Mutating a 66-residue minibinder against a mycobacterial CBM2 domain-containing protein

Target sequence: MPVAHAAAVTATLSVTSTWQTGFIANFTITNLSSTPLSDWALEFDLPIGESIRHTWSSTITQSGTHYVLTPANWNRIIPAGGSATGGLRGVLSGSYTPPLNCVLNRQYPCT

Starting binder: SRLSKEEAEQAMAELLAMAKEMMEEDGMSREEVRKIMRELLKEEKDFFDDDILIRFLERIERVLRR

In silico complex, binder last:
């Protein structure tokens, strides 16, 4: 049996700046498959003491400590071989902890 | 991949609103916000055309001066 390649879709959510009261993180979703990726959702948890104040290139919803990023109007469809990027600003009331349980479309753990 | 001009303009508008809120609602100094926005742009530069980045920097400075 041939061993399949790594996931056809990848997602990263990485902190790029931190300061005492906040942080910036960026997401990149890359569609390595041969078909368009539509209506993606990037989910993650933040611990108590961290929350999201702003996003760009996505819309955010929250339930407790769980967050879901969904597409902006312009990046709802990611063509084959393409990517979508954006980010978020979080607020800190303690030490920074990276997002937990990050997954794209409930299928592709973030890398 | 790089954003289209329309996509970049909408993302830019979201980021400018963020910069304003960081100062007005979160009480951050202009210097702090400028530093954070510049660090953010370093991470985003591969996704914006150079002319768009220049306009974004000009717009940020206008927001920060107010």
């Amino acid at each position: 049996m041939p061993v399949a390649h790594a996931a056809a879709v990848t997602a990263t959510l990485s902190v790029t700046s931190t300061w005492q009261t906040g942080f910036i993180a960026n997401f990149t979703i890359t569609n390595l498959s041969s078909t368009p990726l539509s209506d993606w959702a990037l989910e993650f948890d933040l611990p108590i003491g961290e929350s999201i104040r702003h996003t760009w290139s996505s819309t955010i919803t929250q339930s407790g400590t769980h967050y879901v990023l969904t597409p902006a109007n312009w990046n709802r469809i990611i063509p084959a071989g393409g990517s979508a990027t954006g980010g978020l600003r979080g607020v800190l009331s303690g030490s920074y902890t990276p997002p937990l349980n990050c997954v794209l479309n409930r299928q592709y753990p973030c890398t | 991949s790089r954003l289209s001009k329309e996509e970049a303009e909408q993302a830019m508008a979201e980021l400018l609103a963020m910069a304003k809120e960081m100062m007005e609602e979160d009480g951050m100094s202009r210097e702090e916000v400028r530093k954070i926005m510049r660090e953010l742009l370093k991470e985003e530069k591969d996704f914006f055309d150079d002319d768009i980045l220049i306009r974004f920097l000009e717009r940020i400075e206008r927001v920060l001066r107010r």

The starting design laid two helices across a face of the target made mostly of strands. On helix 1, Glu7 and Gln10 touched target Trp74, Leu15 and Met18 met target Trp56, and Asp26 formed salt bridges with target Arg53 and Arg89. Binder Met22, loop residue Met28 and helix 2 residue Ile36 gathered around target Trp19. Further along helix 2, Leu40 covered target Ile24 and Trp56, and Phe47 reached target Thr85.

All structures and binding outcomes here came from a model, and none was measured. Each step mutated the template, meaning the best binder up to that point.

Step 1. Met28 to Leu was predicted to benefit binding relative to the starting design. Both side chains lay against target Trp19 from the binder's loop, and the less flexible leucine may have made a steadier partner for the ring. Nearby, binder Asp26 gained a hydrogen bond to that tryptophan and gave up its salt bridge to target Arg53, while binder Glu25 paired with target Arg53 and Arg89. The variant became the template.

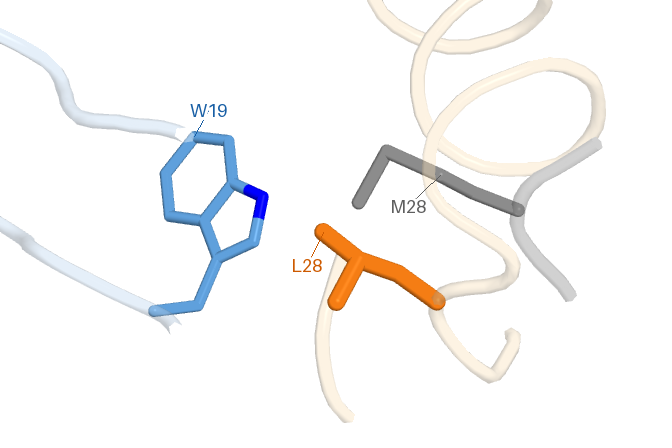
Met28 to Leu beside target Trp19, with the old side chain gray, the new one orange and target residues blue. The close-ups each come from a single predicted structure, whose polar contacts are dashed; the text counts only contacts that most of the models share.

Step 2. The computed binding call for Met18 to Tyr with Met22 to Tyr was a large loss. On helix 1, Met18 had fitted among target Ile24, His54, Trp56 and Arg89, and Met22 had rested on target Trp19. The variant could not be placed reliably, so crowding by the rigid rings was only a plausible explanation, and neither could be blamed alone. The template stayed.

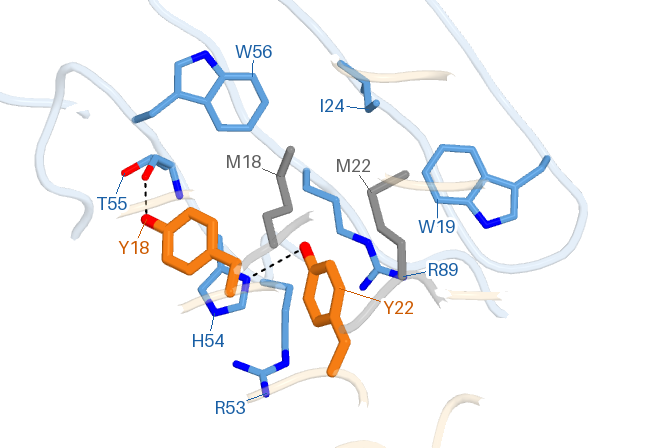
Met18 to Tyr and Met22 to Tyr, with target Trp19, Ile24, His54, Trp56 and Arg89.

Step 3. For the binder in complex with the target, Ala11 to Leu was modelled as affinity-enhancing. The helix 1 alanine had made no lasting contact, whereas leucine reached target Trp56. The longer nonpolar side chain probably filled empty space beside the ring. Leu11 was carried forward.

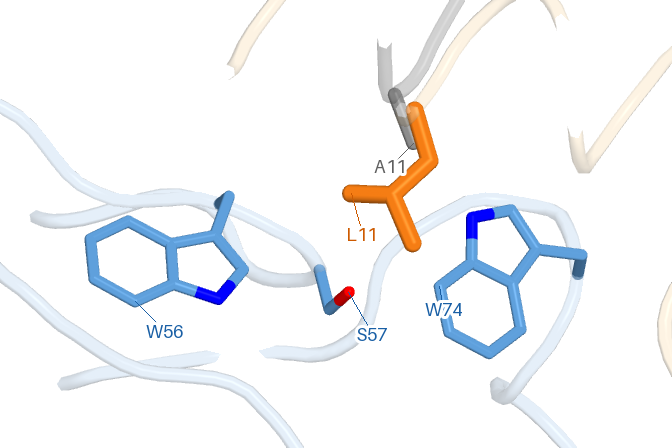
Ala11 to Leu near target Trp56, Ser57 and Trp74.

Step 4. Met18 to Val with Glu25 to Val was predicted to improve on the template's binding. Val18 kept methionine's contacts with target His54, Trp56 and Arg89 but not Ile24. Val25, further along helix 1, only grazed target Arg53 and Arg89, where glutamate had formed salt bridges. Those bridges were evidently dispensable here, but the contacts did not explain the gain or show which valine supplied it. Both were kept.

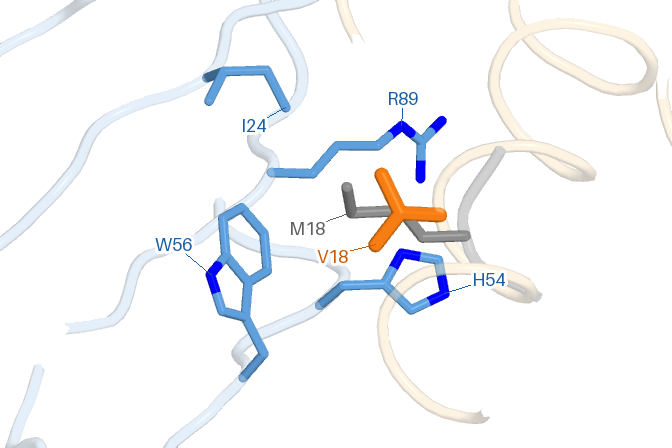
Met18 to Val among target Ile24, His54, Trp56 and Arg89.

Step 5. The predicted call for Glu43 to Thr with Glu44 to Met was essentially no change. On helix 2, position 43 only brushed target Asn26 and Thr85 with either residue. Met44 replaced a hydrogen bond to target Trp56 with faint contact to that ring and Thr85, suggesting that the bond contributed little. Neither mutation was adopted.

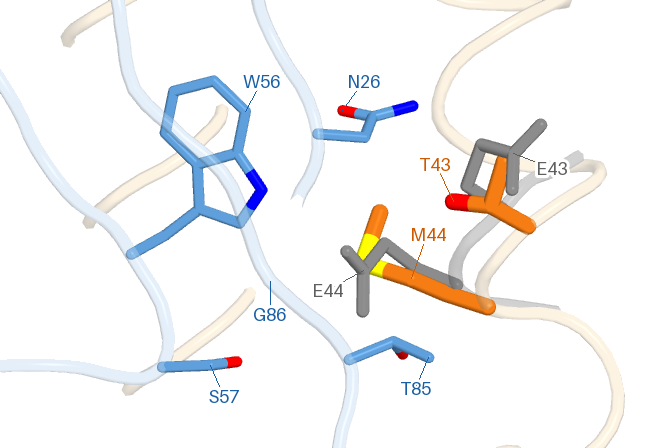
Glu43 to Thr and Glu44 to Met near target Asn26, Trp56 and Thr85.

Step 6. Val25 to Phe with Asp26 to Arg was computed to be strongly affinity-reducing. Val25 had been peripheral, but Asp26 had hydrogen-bonded to target Trp19 and Thr21 and paired with target Arg89. No dependable pose emerged for the variant. Putting a positive charge beside the target's arginine was a likely cause, although the bulky phenylalanine could also have interfered. The template was unchanged.

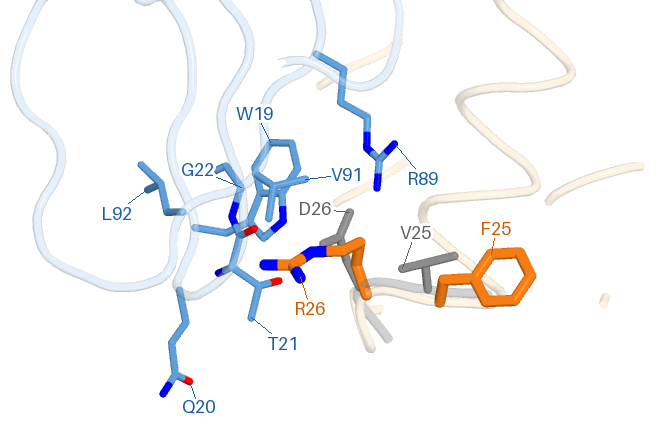
Val25 to Phe and Asp26 to Arg, laid onto the earlier design's pose, near target Trp19, Thr21 and Arg89.

Step 7. Glu43 to His was expected to be neutral for binding relative to the template. Glutamate had skimmed target Asn26 and Thr85, while histidine settled against both and hydrogen-bonded to the backbone of target Phe27. Binder Phe47 also moved against target Thr85. The added contacts brought no clear predicted advantage, and the template kept Glu43.

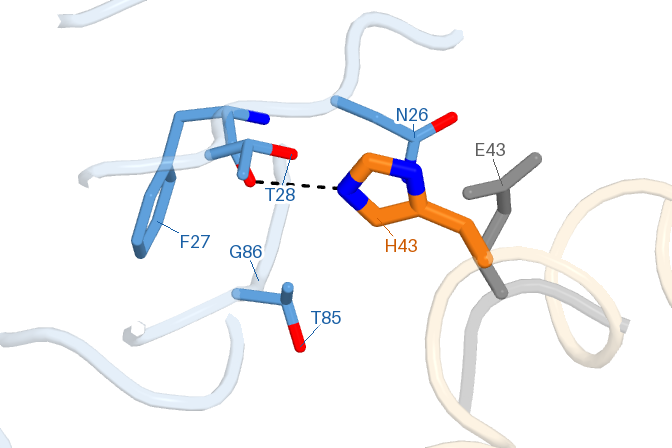
Glu43 to His beside target Asn26, Phe27 and Thr85.

Step 8. The modelled call for Leu40 to Ile with Phe47 to His was a gain. Leu40 had contacted target Trp56 in this template, and isoleucine added target Ile24, which binder Ile36 also regained. His47 sat only loosely by target Trp74 and Thr85, little closer than phenylalanine had been. A better nonpolar fit along helix 2 was a reasonable inference, but the mutations were not separated. Both entered the template.

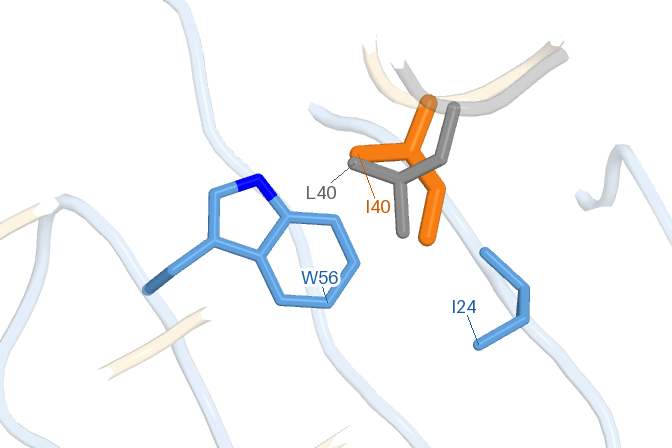
Leu40 to Ile against target Ile24 and Trp56.

Step 9. In the modelled complex, Glu7 to Ala was affinity-neutral. Alanine still touched target Trp74 from the start of helix 1, which suggested that this contact needed neither glutamate's length nor its charge. Glu7 was retained.

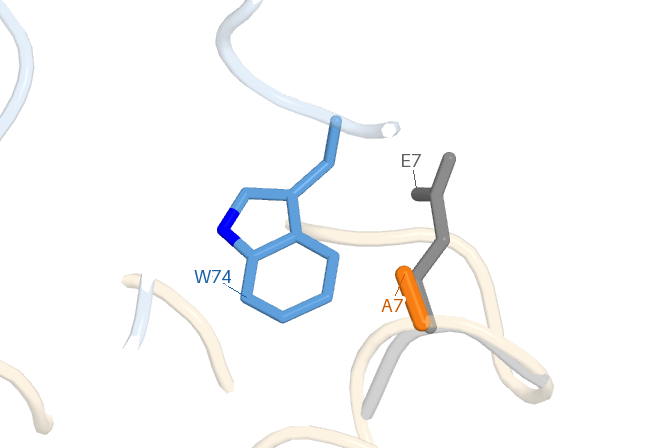
Glu7 to Ala next to target Trp74.

Step 10. Leu15 to His with Ile40 to Thr was predicted to be detrimental to binding. His15 stayed against target Trp56 and added a hydrogen bond to it, and Thr40 still met target Ile24 and Trp56. However, binder Ile36 lost target Ile24, and binder Glu14 lost its bond to the backbone of target Ser57. Polar groups probably suited this hydrophobic patch poorly, though their separate effects were unknown. The pair was dropped.

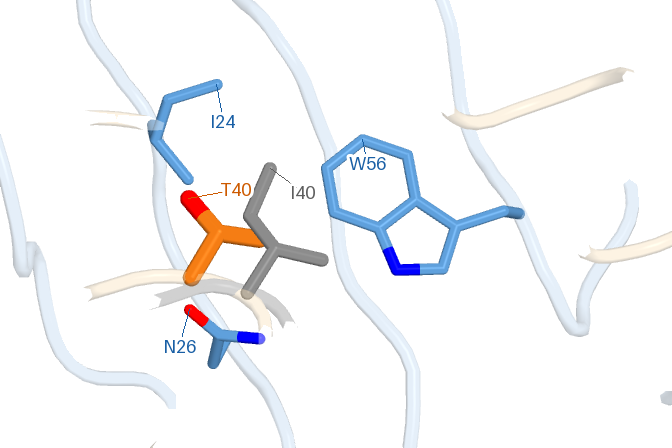
Ile40 to Thr near target Ile24, Asn26 and Trp56.

Step 11. The computed call for Leu15 to Ala with Ile36 to Thr was a loss. Alanine fell short of target Trp56, which leucine had covered. Ile36 had spanned target Ser17, Trp19 and Ile24, but threonine held only Ile24, and binder Ile40 slipped off that residue. Both helices thus gave up nonpolar contact, the likely reason for the result. The template stood.

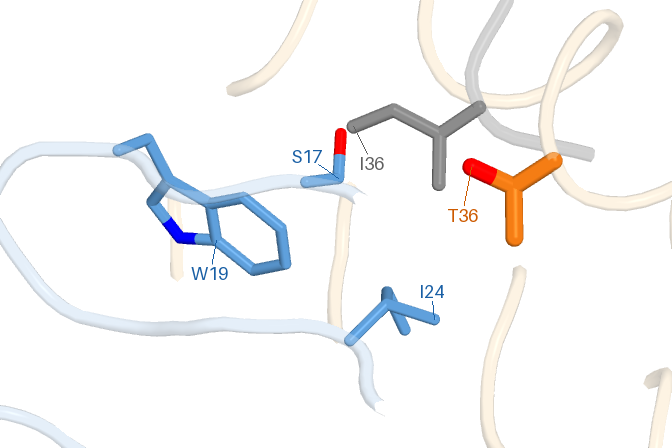
Ile36 to Thr by target Ser17, Trp19 and Ile24.

Step 12. For the modelled complex, Glu21 to Leu was a strongly affinity-reducing change. The helix 1 glutamate had formed a salt bridge with target Arg89. Leucine leaned on that arginine and target His54 but could not balance the charge, and binder Asp26 lost its hydrogen bonds to target Trp19 and Thr21. This single mutation suggested that an acid at position 21 supported the surrounding polar network. Glu21 stayed.

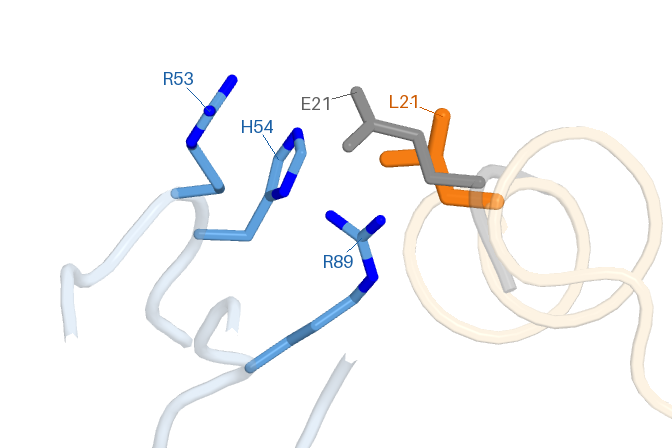
Glu21 to Leu facing target Arg53, His54 and Arg89.

Step 13. Gln10 to Glu with Met22 to Glu was expected to weaken binding relative to the template. Position 10 stayed on target Trp74, but position 22 left target Trp19 for a hydrogen bond to target His54 and a salt bridge with Arg89. The binder shifted, separating its Val18 from target Trp56 and Arg89 and breaking Glu21's salt bridge. The new polar contacts apparently did not repay those losses. Neither mutation was kept.

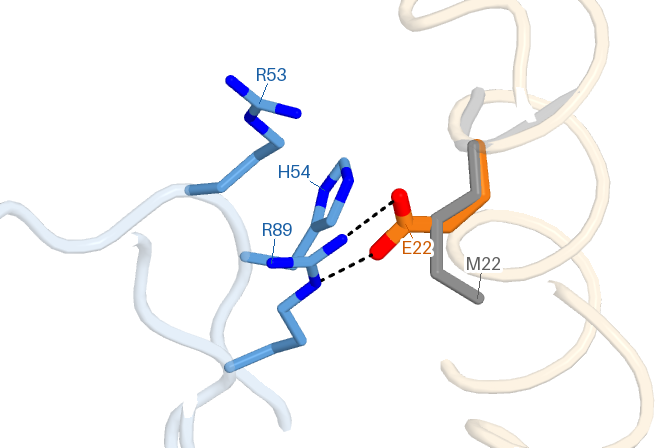
Met22 to Glu, with the old binder laid onto the new pose, near target Arg53, His54 and Arg89.

Step 14. The predicted call for Glu43 to His with Phe48 to Leu was a gain. Glu43 had bonded to target Thr85 through the backbone. Histidine lay against target Asn26 and Thr85 and hydrogen-bonded to target Thr28 and the Phe27 backbone, while binder His47 closed onto Thr85. Loop position 48 made no persistent target contact with either residue. Since His43 alone had been neutral in step 7, the gain may have depended on Leu48 or on the step 8 mutations. Both new residues were carried forward.

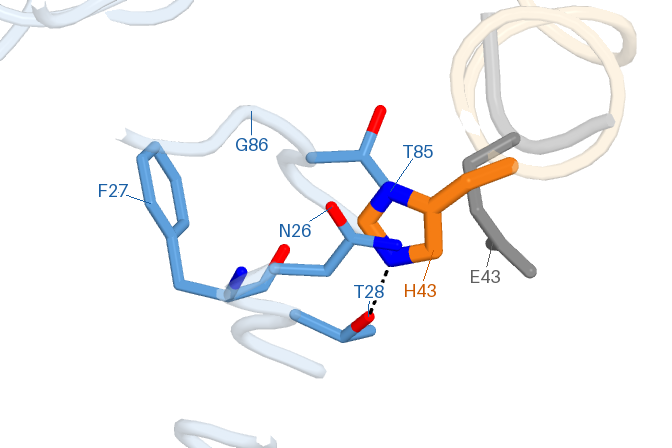
Glu43 to His with target Asn26, Phe27, Thr28 and Thr85.

Step 15. In complex with the target, the Glu44 to Leu variant was computed to be affinity-neutral. Glutamate had hydrogen-bonded to target Trp56, Thr85 and the Gly86 backbone. Leucine made only nonpolar contact with Trp56 and Thr85, and binder His47 lost its bond to Thr85. Packing may have offset the missing hydrogen bonds. The template kept Glu44.

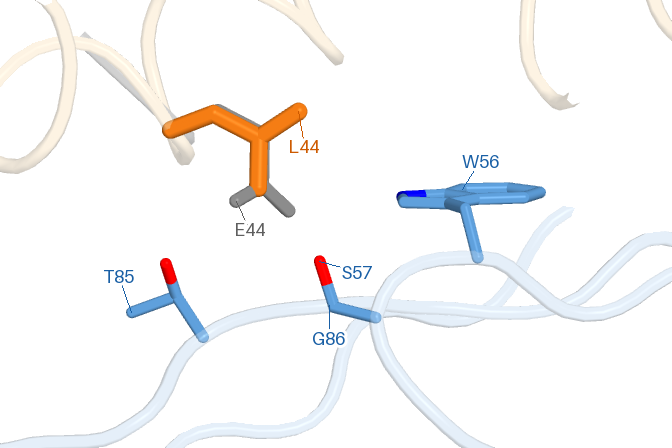
Glu44 to Leu near target Trp56, Thr85 and Gly86.

Step 16. Glu7 to Trp with Val18 to Ser was predicted to be very detrimental to binding. Trp7 kept target Trp74 and added Asn73. Ser18 still touched target His54 and hydrogen-bonded to Arg89, but lost valine's contact with target Trp56. Stripping nonpolar cover from this central site seemed the likelier cause, although a penalty from Trp7 could not be excluded. Both were discarded.

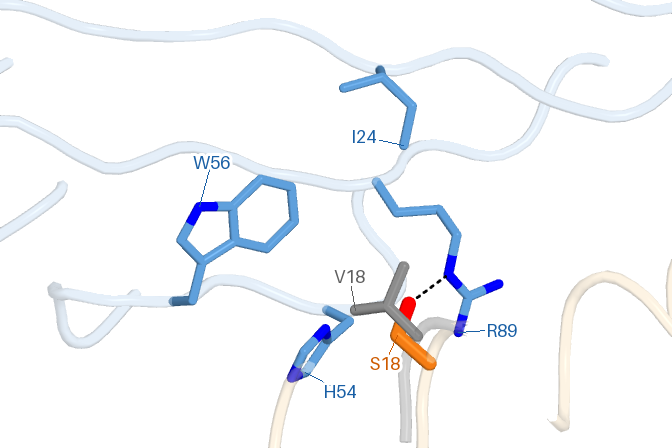
Val18 to Ser near target Ile24, His54, Trp56 and Arg89.

Step 17. The modelled call for Glu21 to Asp with Glu44 to Leu was little or no change. Aspartate preserved the salt bridges that Glu21 made in this template with target Arg53 and Arg89, and added a hydrogen bond to target His54. Leu44 behaved as in step 15. Together with step 12, this suggested that charge mattered more than length at position 21. The template remained.

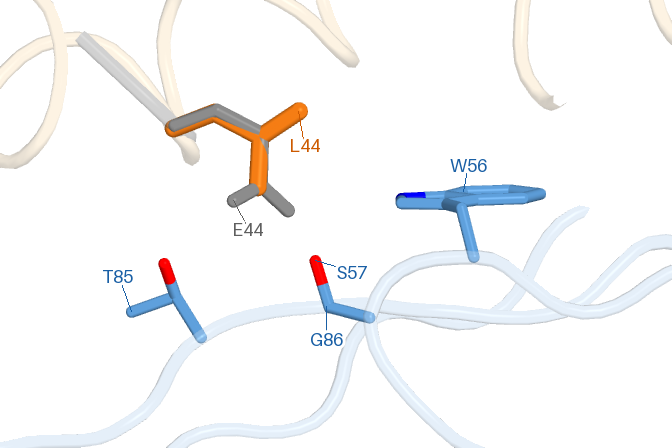
Glu44 to Leu beside target Trp56, Ser57, Thr85 and Gly86.

Step 18. Ser1 to Gln with Glu44 to Leu was affinity-neutral in the computed complex. The terminal serine had no stable partner in this template, and glutamine only grazed target Trp74, Ile77 and Pro79, probably too lightly to matter. Leu44 again traded hydrogen bonds for packing. Neither was adopted.

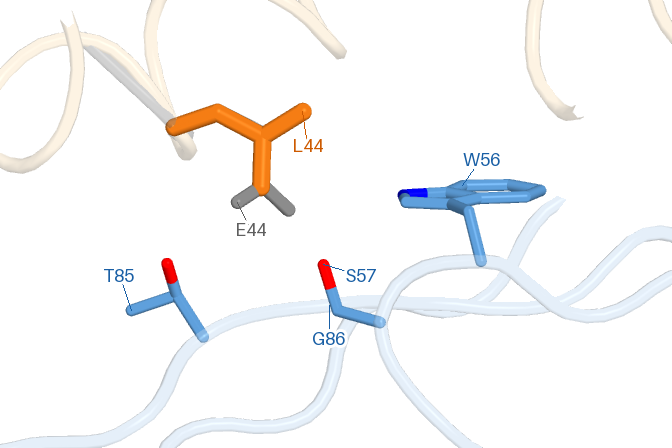
Glu44 to Leu with target Trp56, Thr85 and Gly86.

Step 19. Leu3 to Arg was expected to harm binding relative to the template. Leucine, in the binder's opening loop, had rested on target Trp74. Arginine kept that contact and hydrogen-bonded to target Ser57, but binder Gln10 and Leu11 lost Trp74, and binder Glu14 lost its bond to the Ser57 backbone. Arginine seemed to unsettle helix 1, at a cost that new hydrogen bonds elsewhere did not cover. Leu3 stayed.

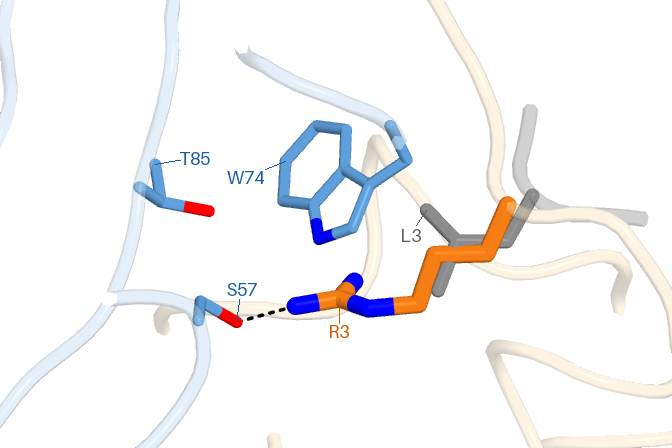
Leu3 to Arg near target Ser57, Trp74 and Thr85.

The best design was the step 14 template, carrying Leu11, Val18, Val25, Leu28, Ile40, His43, His47 and Leu48. It was predicted to bind far better than the start, with a confidently modelled interface.

Final binder: SRLSKEEAEQLMAELLAVAKEMMEVDGLSREEVRKIMREILKHEKDHLDDDILIRFLERIERVLRR

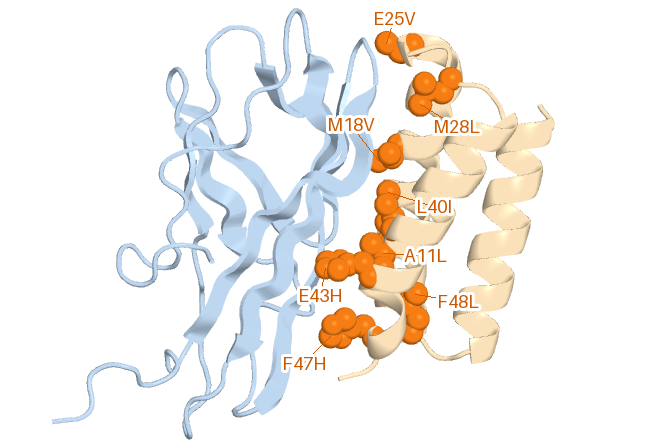
The whole final complex, with the target pale blue, the binder pale orange and side chains that differ from the start as orange spheres.

Overall, the predictions favored aliphatic cover for the target's tryptophans. Binder Leu11, Leu15, Val18 and Ile40 surrounded target Trp56, binder Met22, Leu28 and Ile36 met target Trp19, and binder Leu3 and Leu11 lay on target Trp74. Beside target Arg53 and Arg89, they favored an acid at binder position 21, either Glu or Asp, with Asp26 retained. Histidines at binder positions 43 and 47 fitted the polar strand surface around target Thr85, though their benefit appeared only in combinations. Binder positions 1, 7 and 44 tolerated some substitution.

The predictions argued against leucine at binder position 21 and arginine at 3. From paired mutations, and so less certainly, they also disfavored tyrosines at 18 and 22, phenylalanine at 25 with arginine at 26, and small or polar replacements at 15, 18, 22, 36 and 40. Extra hydrogen bonds generally did not make up for lost nonpolar contact with the target's tryptophans.